A histidine, its ring able both to pack and to hydrogen-bond, sat amid the leucines and acidic residues of a mostly helical site. That site belonged to our target, the flagellar protein FliT from Rhodocyclales.

This was the target sequence: MPHELEHYETMCRISIMMLEAARQNDWTRLGLLEAEVAGLRDHLQALGEAGKPSELSESQRARKRELIQLMLDHDREIRQHTEPWMASMRRLFAGASIEKNLRKAYGTGH

And this was the starting binder, a nanobody: QVQLVESGGGLVQAGGSLRLSCAASGSTSGIVSIGWYRQAPGKQRELVAVILLAGKTLYADSVEGRSTISSDNAKNTVYLQLSSLKPEDTAVYYCNAQAANLSGPGGREDYWGQGTQVTVSS

Co-folded model of the target and the binder:
Amino acid sequence: MPHELEHYETMCRISIMMLEAARQNDWTRLGLLEAEVAGLRDHLQALGEAGKPSELSESQRARKRELIQLMLDHDREIRQHTEPWMASMRRLFAGASIEKNLRKAYGTGH
Amino acid sequence: QVQLVESGGGLVQAGGSLRLSCAASGSTSGIVSIGWYRQAPGKQRELVAVILLAGKTLYADSVEGRSTISSDNAKNTVYLQLSSLKPEDTAVYYCNAQAANLSGPGGREDYWGQGTQVTVSS
């Protein structure tokens, strides 16, 4: 398997674990998994994987598109779980540091 | 805080092998990756290998096929086995851990060991 496709497979597998954590309201595990994905992107950049030529076949390009779509669908559902919880915490603590810490741990658009 | 202690460096002849160890202690529950960097004289520090919390491993092209990174979770220790060593592998090797900051400000924090010298002679 080309390195590029292997990395997308890995990210998709982690996104499934993130979705499972979000469905179970396991915010600590969701935060760890988000940090792991962000770290993976940083490591790939450090290894020079960004911009490497890709020799993907037509079927491999189709798989890549499928993985990207799955990850987008997973992210959308994860946000559906996290937004109501974050809103509740914001009301309870009125901009408290706990909200900031949770936003940093989740590592998305916050 | 996370503390990292490297061991296993030394002098070895070309073609030989070494096993580097990185023992992690302290607040280790937030660690999401442990890896190895190296810095040769006059060069920038470069990532050599890393193992993620989920078990995924990544290797630099320069050591792929000649190295294996693994973990012993019971000992909080990560190993880097280097084989078929070349003089260009001569460097100070540093253990690095990335940890999620779930309790305070910041998203991820990096922790570094003091480094262990690997010298490969012809």

The structures were modeled, so please take every effect on binding as a prediction, not a measurement. Numbering ran sequentially along each chain, without an antibody scheme, and each mutation was made in the current lead, the best nanobody so far.

We began with R108Q in CDR3, where the arginine lay against FliT's Ala35 and Ala38 and formed a salt bridge with Asp42. The mutant was a far weaker predicted hit than the starting design. It could not be placed reliably on the target, so blaming the lost charge was only an inference.

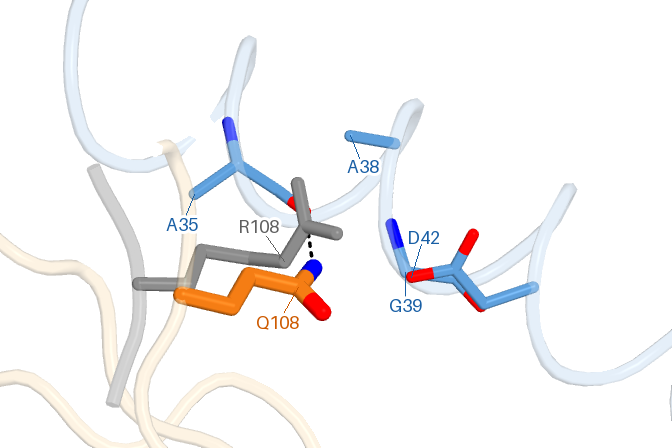
R108Q near FliT's Ala35, Ala38 and Asp42, with the old side chain gray, the new one orange and target residues blue. Only one of the repeated predictions is pictured each time, with dashes for its possible hydrogen bonds; the discussion ignores those that don't recur across predictions.

L58P replaced a CDR2 leucine nestled against FliT's Leu40, Leu44 and Leu47. This variant was predicted to be a far worse binder than the current lead. No trustworthy arrangement emerged, but proline may have both sacrificed the leucine's fit and distorted the backbone.

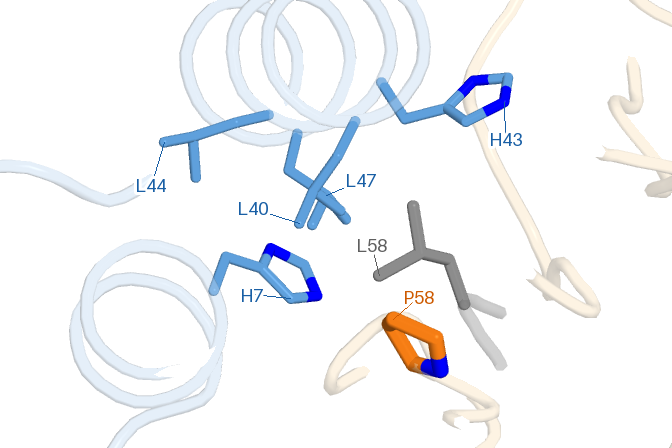
L58P near FliT's Leu40, Leu44 and Leu47.

L53R changed a CDR2 residue whose backbone hydrogen-bonded to FliT's Glu36. Predicted binding afterward was stronger, and this mutant became the current lead. The backbone bond stayed and nothing was added, so the contacts did not explain the gain, though a positive charge near the glutamate may have helped.

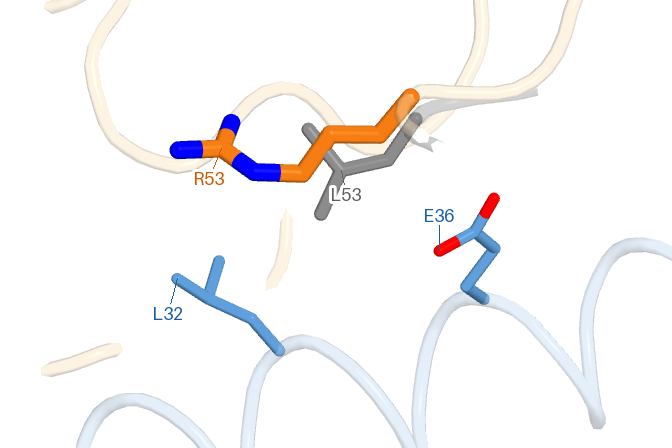
L53R near FliT's Leu32 and Glu36.

K56Y, also in CDR2, replaced a lysine that paired with FliT's Glu6 and touched Thr10. The binder with K56Y was a stronger predicted hit, and the mutation was carried forward. Tyrosine hydrogen-bonded to the target's His7, including its backbone, and rested against His7, Thr10 and Leu40. That broader fit probably outweighed the lost salt bridge.

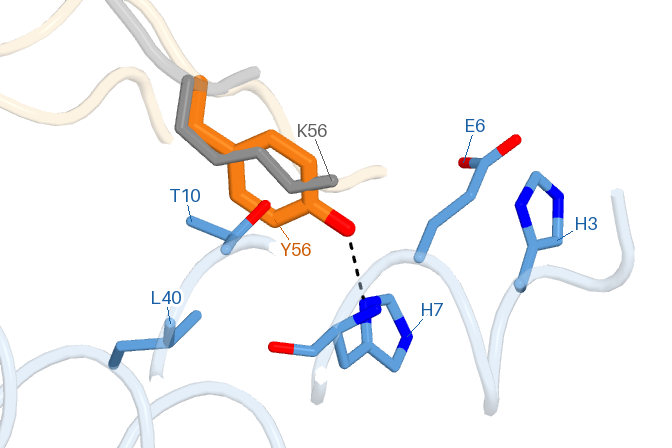
K56Y near FliT's Glu6, His7, Thr10 and Leu40.

V50Y enlarged a CDR2 valine that touched FliT's His43, the histidine we began with. The variant was modeled as a far worse binder than the current lead. Tyrosine still met His43, while the binder's Tyr56 gained target Glu6 and its Arg108 lost target Gly39. Perhaps the larger ring nudged the partners out of register.

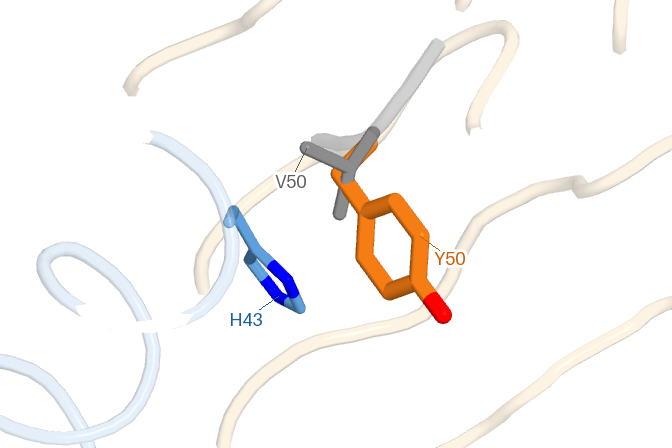
V50Y near FliT's His43.

L58Y put a ring where leucine had met FliT's Leu40, Leu44 and Leu47. Computed binding was far weaker. Tyrosine kept Leu40 but otherwise faced the target's Glu6, His7 and Thr10, hydrogen-bonding to the threonine. It seemed to crowd the binder's Tyr56, which lost Leu40 and a bond to His7. New contacts from framework Tyr37 to FliT's His43 and Ala46 did not compensate.

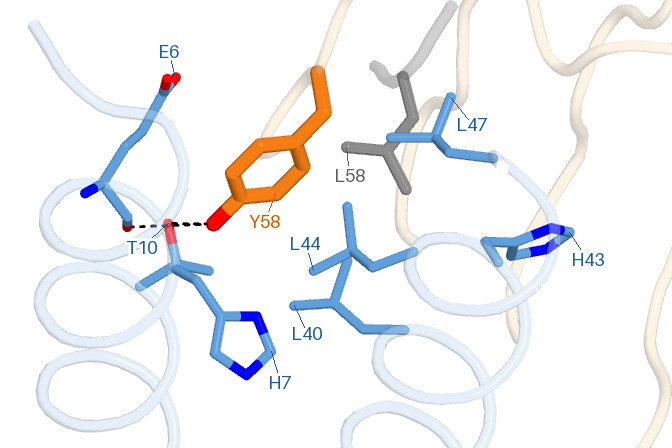
L58Y near FliT's His7, Thr10, Leu40, Leu44 and Leu47.

S103G trimmed a CDR3 serine with no lasting hold on FliT. The mutant was predicted to be a comparable hit to the current lead, which stayed in place. Glycine made no persistent contact either, so presumably little was at stake.

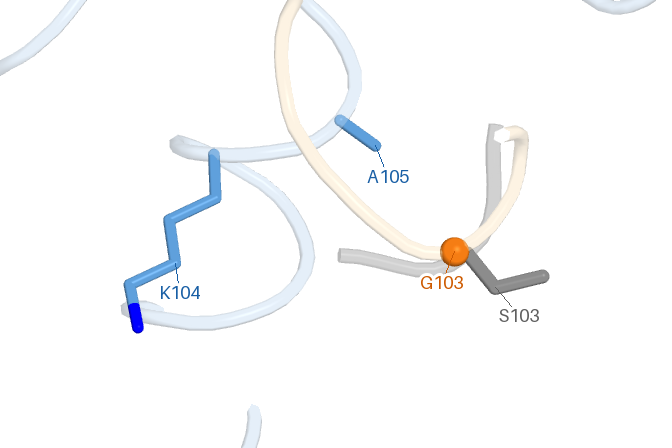
S103G near FliT's Lys104 and Ala105.

L58F offered a ring without a hydroxyl in place of the leucine touching FliT's Leu40, Leu44 and Leu47. This variant was a far worse predicted binder. Like tyrosine, phenylalanine left Leu44 and Leu47 for the target's Glu6, His7 and Thr10, and the binder's Tyr56 suffered the same losses. That pointed to the ring's size and shape as the trouble.

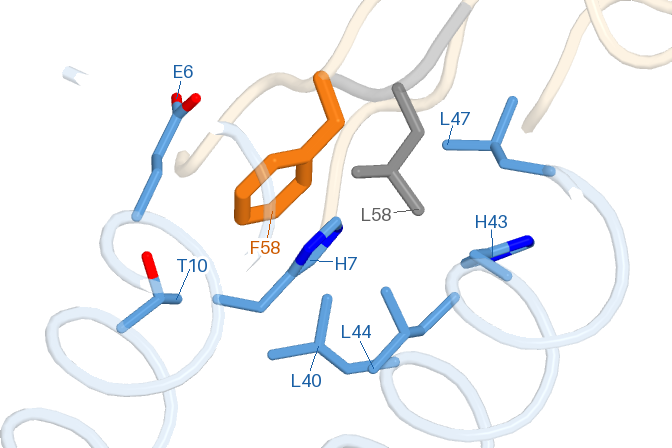
L58F near FliT's His7, Thr10, Leu40, Leu44 and Leu47.

R108M replaced the arginine that ran along FliT's Ala35, Ala38 and Gly39 to pair with Asp42. Modeled binding was weaker. Methionine retained only Ala35, although the binder's Gln98 picked up target His43. With glutamine also faring poorly, the position seemed to need arginine's reach and charge.

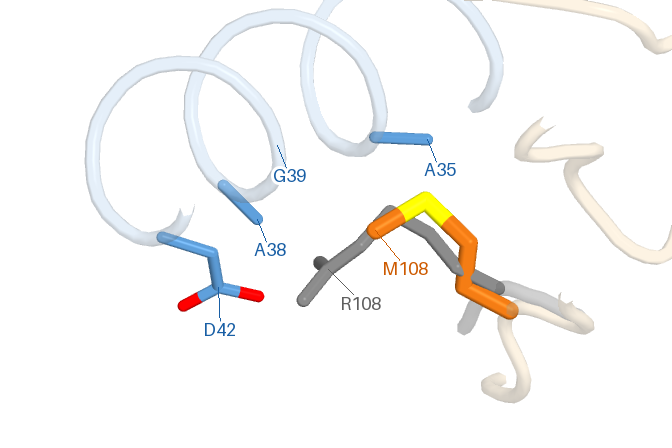
R108M near FliT's Ala35, Ala38, Gly39 and Asp42.

L52F enlarged a CDR2 leucine lying against FliT's Glu36 and Leu40. The resulting binder was a far weaker predicted hit. Phenylalanine added the target's Gly39 and His43, but hydrogen bonds vanished between binder Ser33 and His43, and between binder Arg53 and Glu36. The extra bulk apparently came at the expense of neighboring polar contacts.

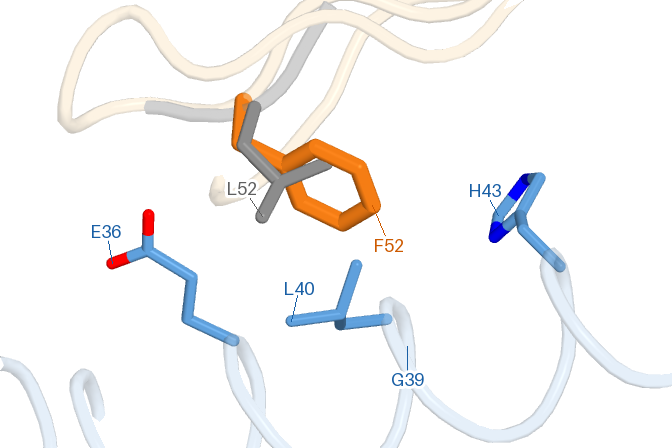
L52F near FliT's Glu36, Gly39, Leu40 and His43.

Y56D removed the tyrosine that bonded to FliT's His7 and touched Thr10 and Leu40. The variant was computed to be a worse binder than the current lead. Aspartate hydrogen-bonded to the target's Thr10 and formed a salt bridge with Arg13, which seemingly could not replace the ring's hold on His7 and Leu40.

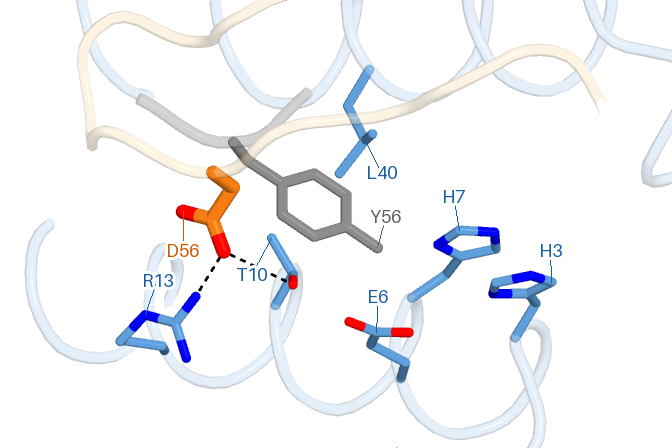
Y56D near FliT's His7, Thr10, Arg13 and Leu40.

P105S changed a CDR3 proline that only grazed FliT's Lys104. Predicted binding was about the same, and the mutation was set aside. Serine found no regular partner, suggesting that this part of the loop contributed little.

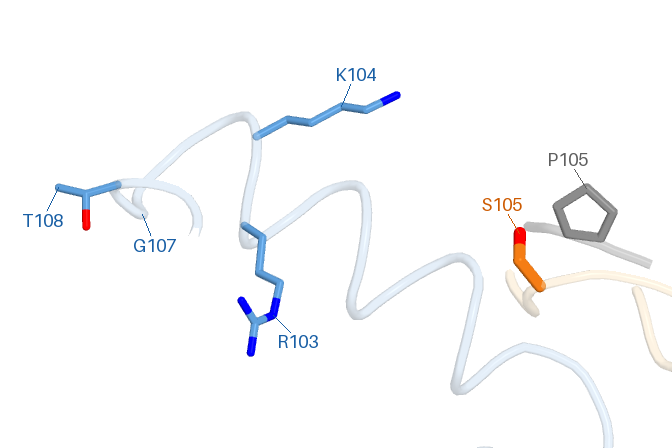
P105S near FliT's Arg103 and Lys104.

A100V enlarged a CDR3 alanine in light contact with FliT's Gly31, Leu32 and Ala35. The mutant was modeled as a comparable hit and was not kept. Valine merely brushed Leu32 and Ala35, while the binder's Leu102 lost target Gly31, so the added carbons apparently bought no useful packing.

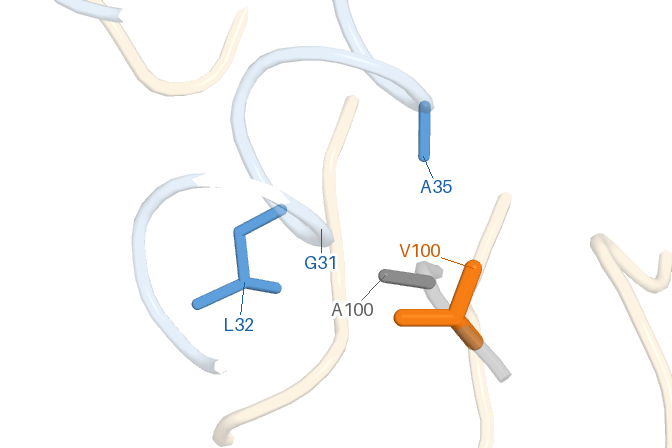
A100V near FliT's Gly31, Leu32 and Ala35.

Y59F removed the hydroxyl from a CDR2 tyrosine that scarcely reached FliT's Leu47. The variant was predicted to be about as good a binder as the current lead, and did not replace it. Phenylalanine made the same faint contact, so the hydroxyl looked dispensable.

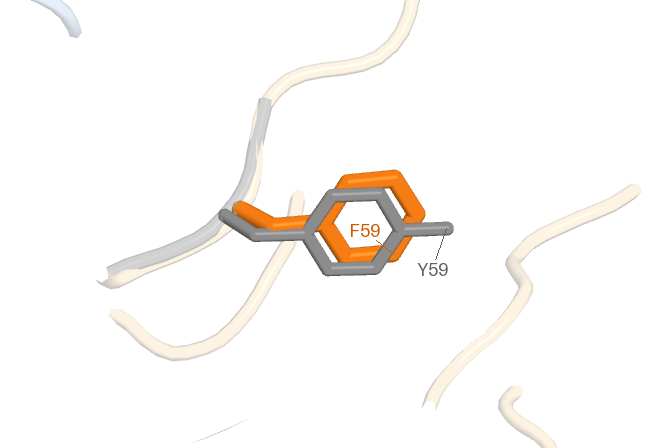
Y59F, with no target residue close enough to be drawn.

S33H replaced a CDR1 serine that hydrogen-bonded to FliT's His43. Computed binding was weaker. Histidine also bonded to His43 and to the backbone of target Glu36, pressing against both and against Gly39. However, the binder's Leu102 and Arg108 lost target Gly31 and Gly39, respectively, so the local gains may have cost CDR3 its close approach.

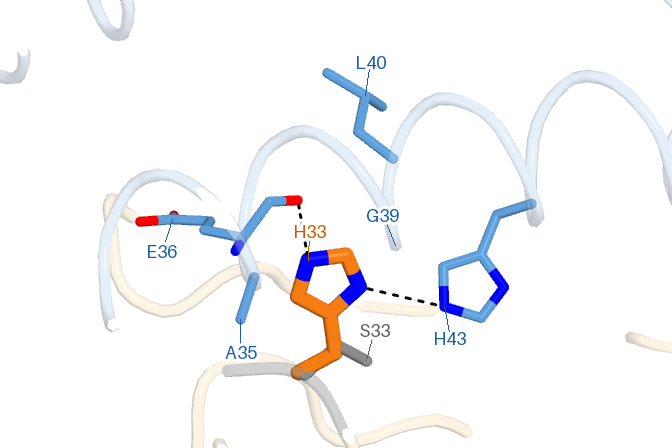
S33H near FliT's Glu36, Gly39 and His43.

A54S added a hydroxyl to a CDR2 alanine whose backbone bonded to FliT's Glu36. The binder with A54S was a stronger predicted hit and became the current lead. Serine kept that bond and added a side-chain hydrogen bond to Glu36, although the binder's Arg53 lost its backbone bond there. A small donor probably suited the carboxylate without crowding it.

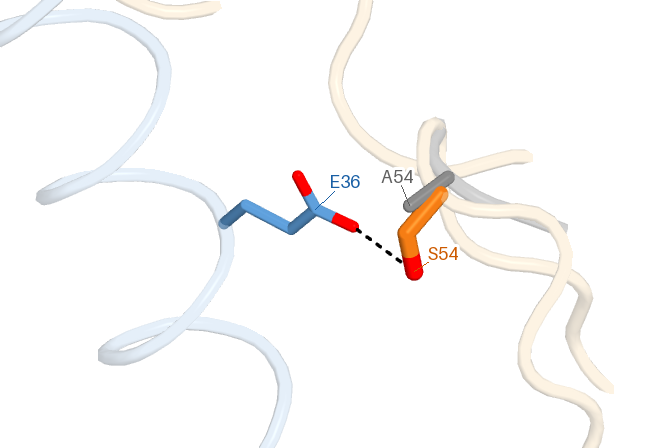
A54S near FliT's Glu36.

Y56K restored lysine where tyrosine had bonded to FliT's His7 and touched Glu6, Thr10 and Leu40. This variant was a far worse predicted binder than the current lead. Lysine recovered its Glu6 salt bridge and kept Thr10 but, like aspartate, gave up His7 and Leu40. Again, the tyrosine's fit appeared to matter more than a charge pair.

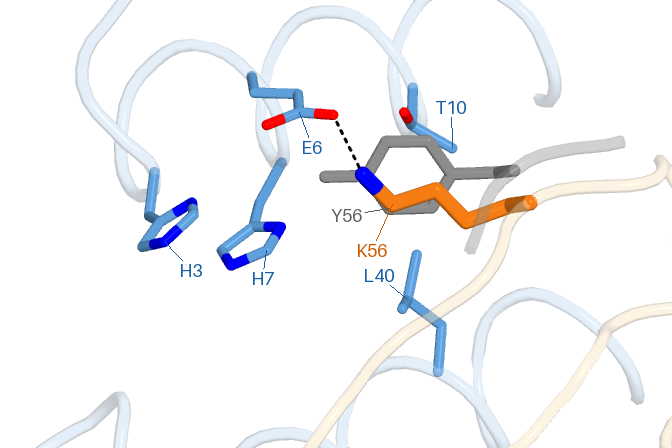
Y56K near FliT's Glu6, His7, Thr10 and Leu40.

N101S shortened a CDR3 asparagine that had no consistent contact with FliT. Modeled binding was essentially unchanged, and the current lead stood. Serine was equally unengaged, and the binder's Leu102 slipped off target Leu32 at no evident cost.

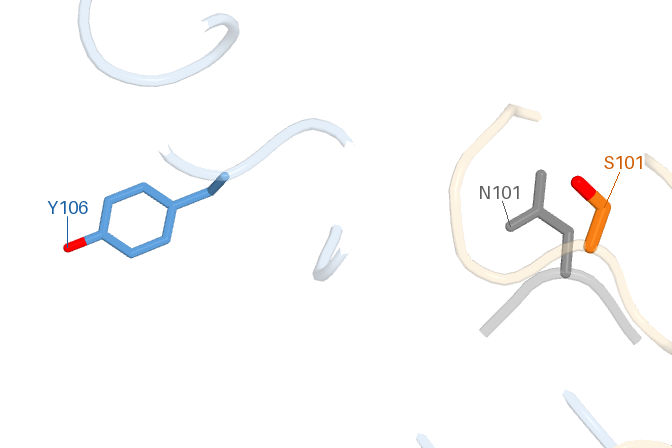
N101S near FliT's Tyr106.

N101R put a long, charged side chain in place of that same unattached asparagine. The mutant was a comparable predicted hit and was not adopted. Arginine also found no stable partner, which likely explained the position's tolerance.

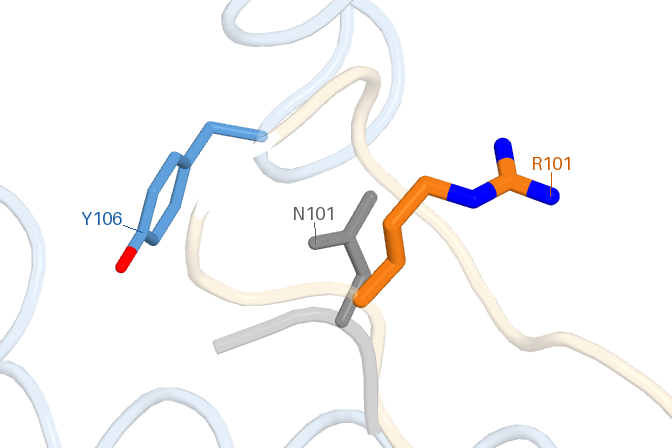
N101R near FliT's Tyr106.

The best design overall therefore carried L53R, A54S and K56Y, all in CDR2. It was predicted to bind far better than the starting nanobody, and its interface was modeled with confidence.

This was its sequence: QVQLVESGGGLVQAGGSLRLSCAASGSTSGIVSIGWYRQAPGKQRELVAVILRSGYTLYADSVEGRSTISSDNAKNTVYLQLSSLKPEDTAVYYCNAQAANLSGPGGREDYWGQGTQVTVSS

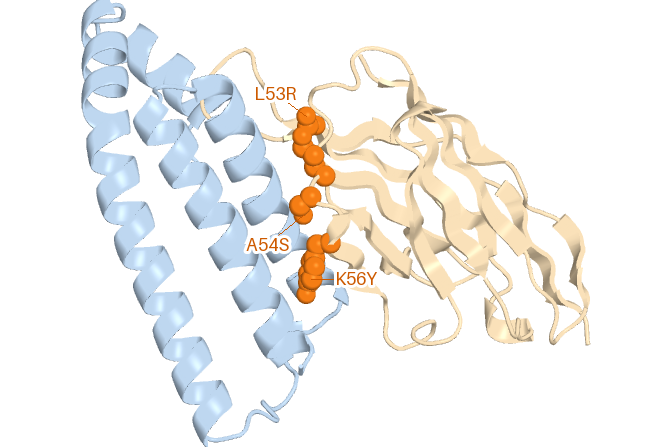
The final complex, with FliT pale blue, the binder pale orange and the L53R, A54S and K56Y side chains as orange spheres.

So what did FliT want from a binder? The predictions favored a core of aliphatic side chains: the binder's Val50 against target His43, Leu52 against target Glu36 and Leu40, and Leu58 against target Leu40, Leu44 and Leu47. The binder's Val32 and framework Leu47 extended that packing, though neither was tested.

Around the core, they favored tyrosine at binder position 56 for FliT's His7 and Leu40, arginine at 108 for Asp42, and small serines at 33 and 54 for His43 and Glu36. Arginine at 53 helped for less certain reasons, while the mutations tried at 59, 100, 101, 103 and 105 made little difference.

They disfavored rings at binder positions 33, 50, 52 and 58, proline at 58, lysine or aspartate at 56, and neutral replacements at 108. On this surface, added contacts tended to improve predicted binding only when the surrounding fit was largely preserved.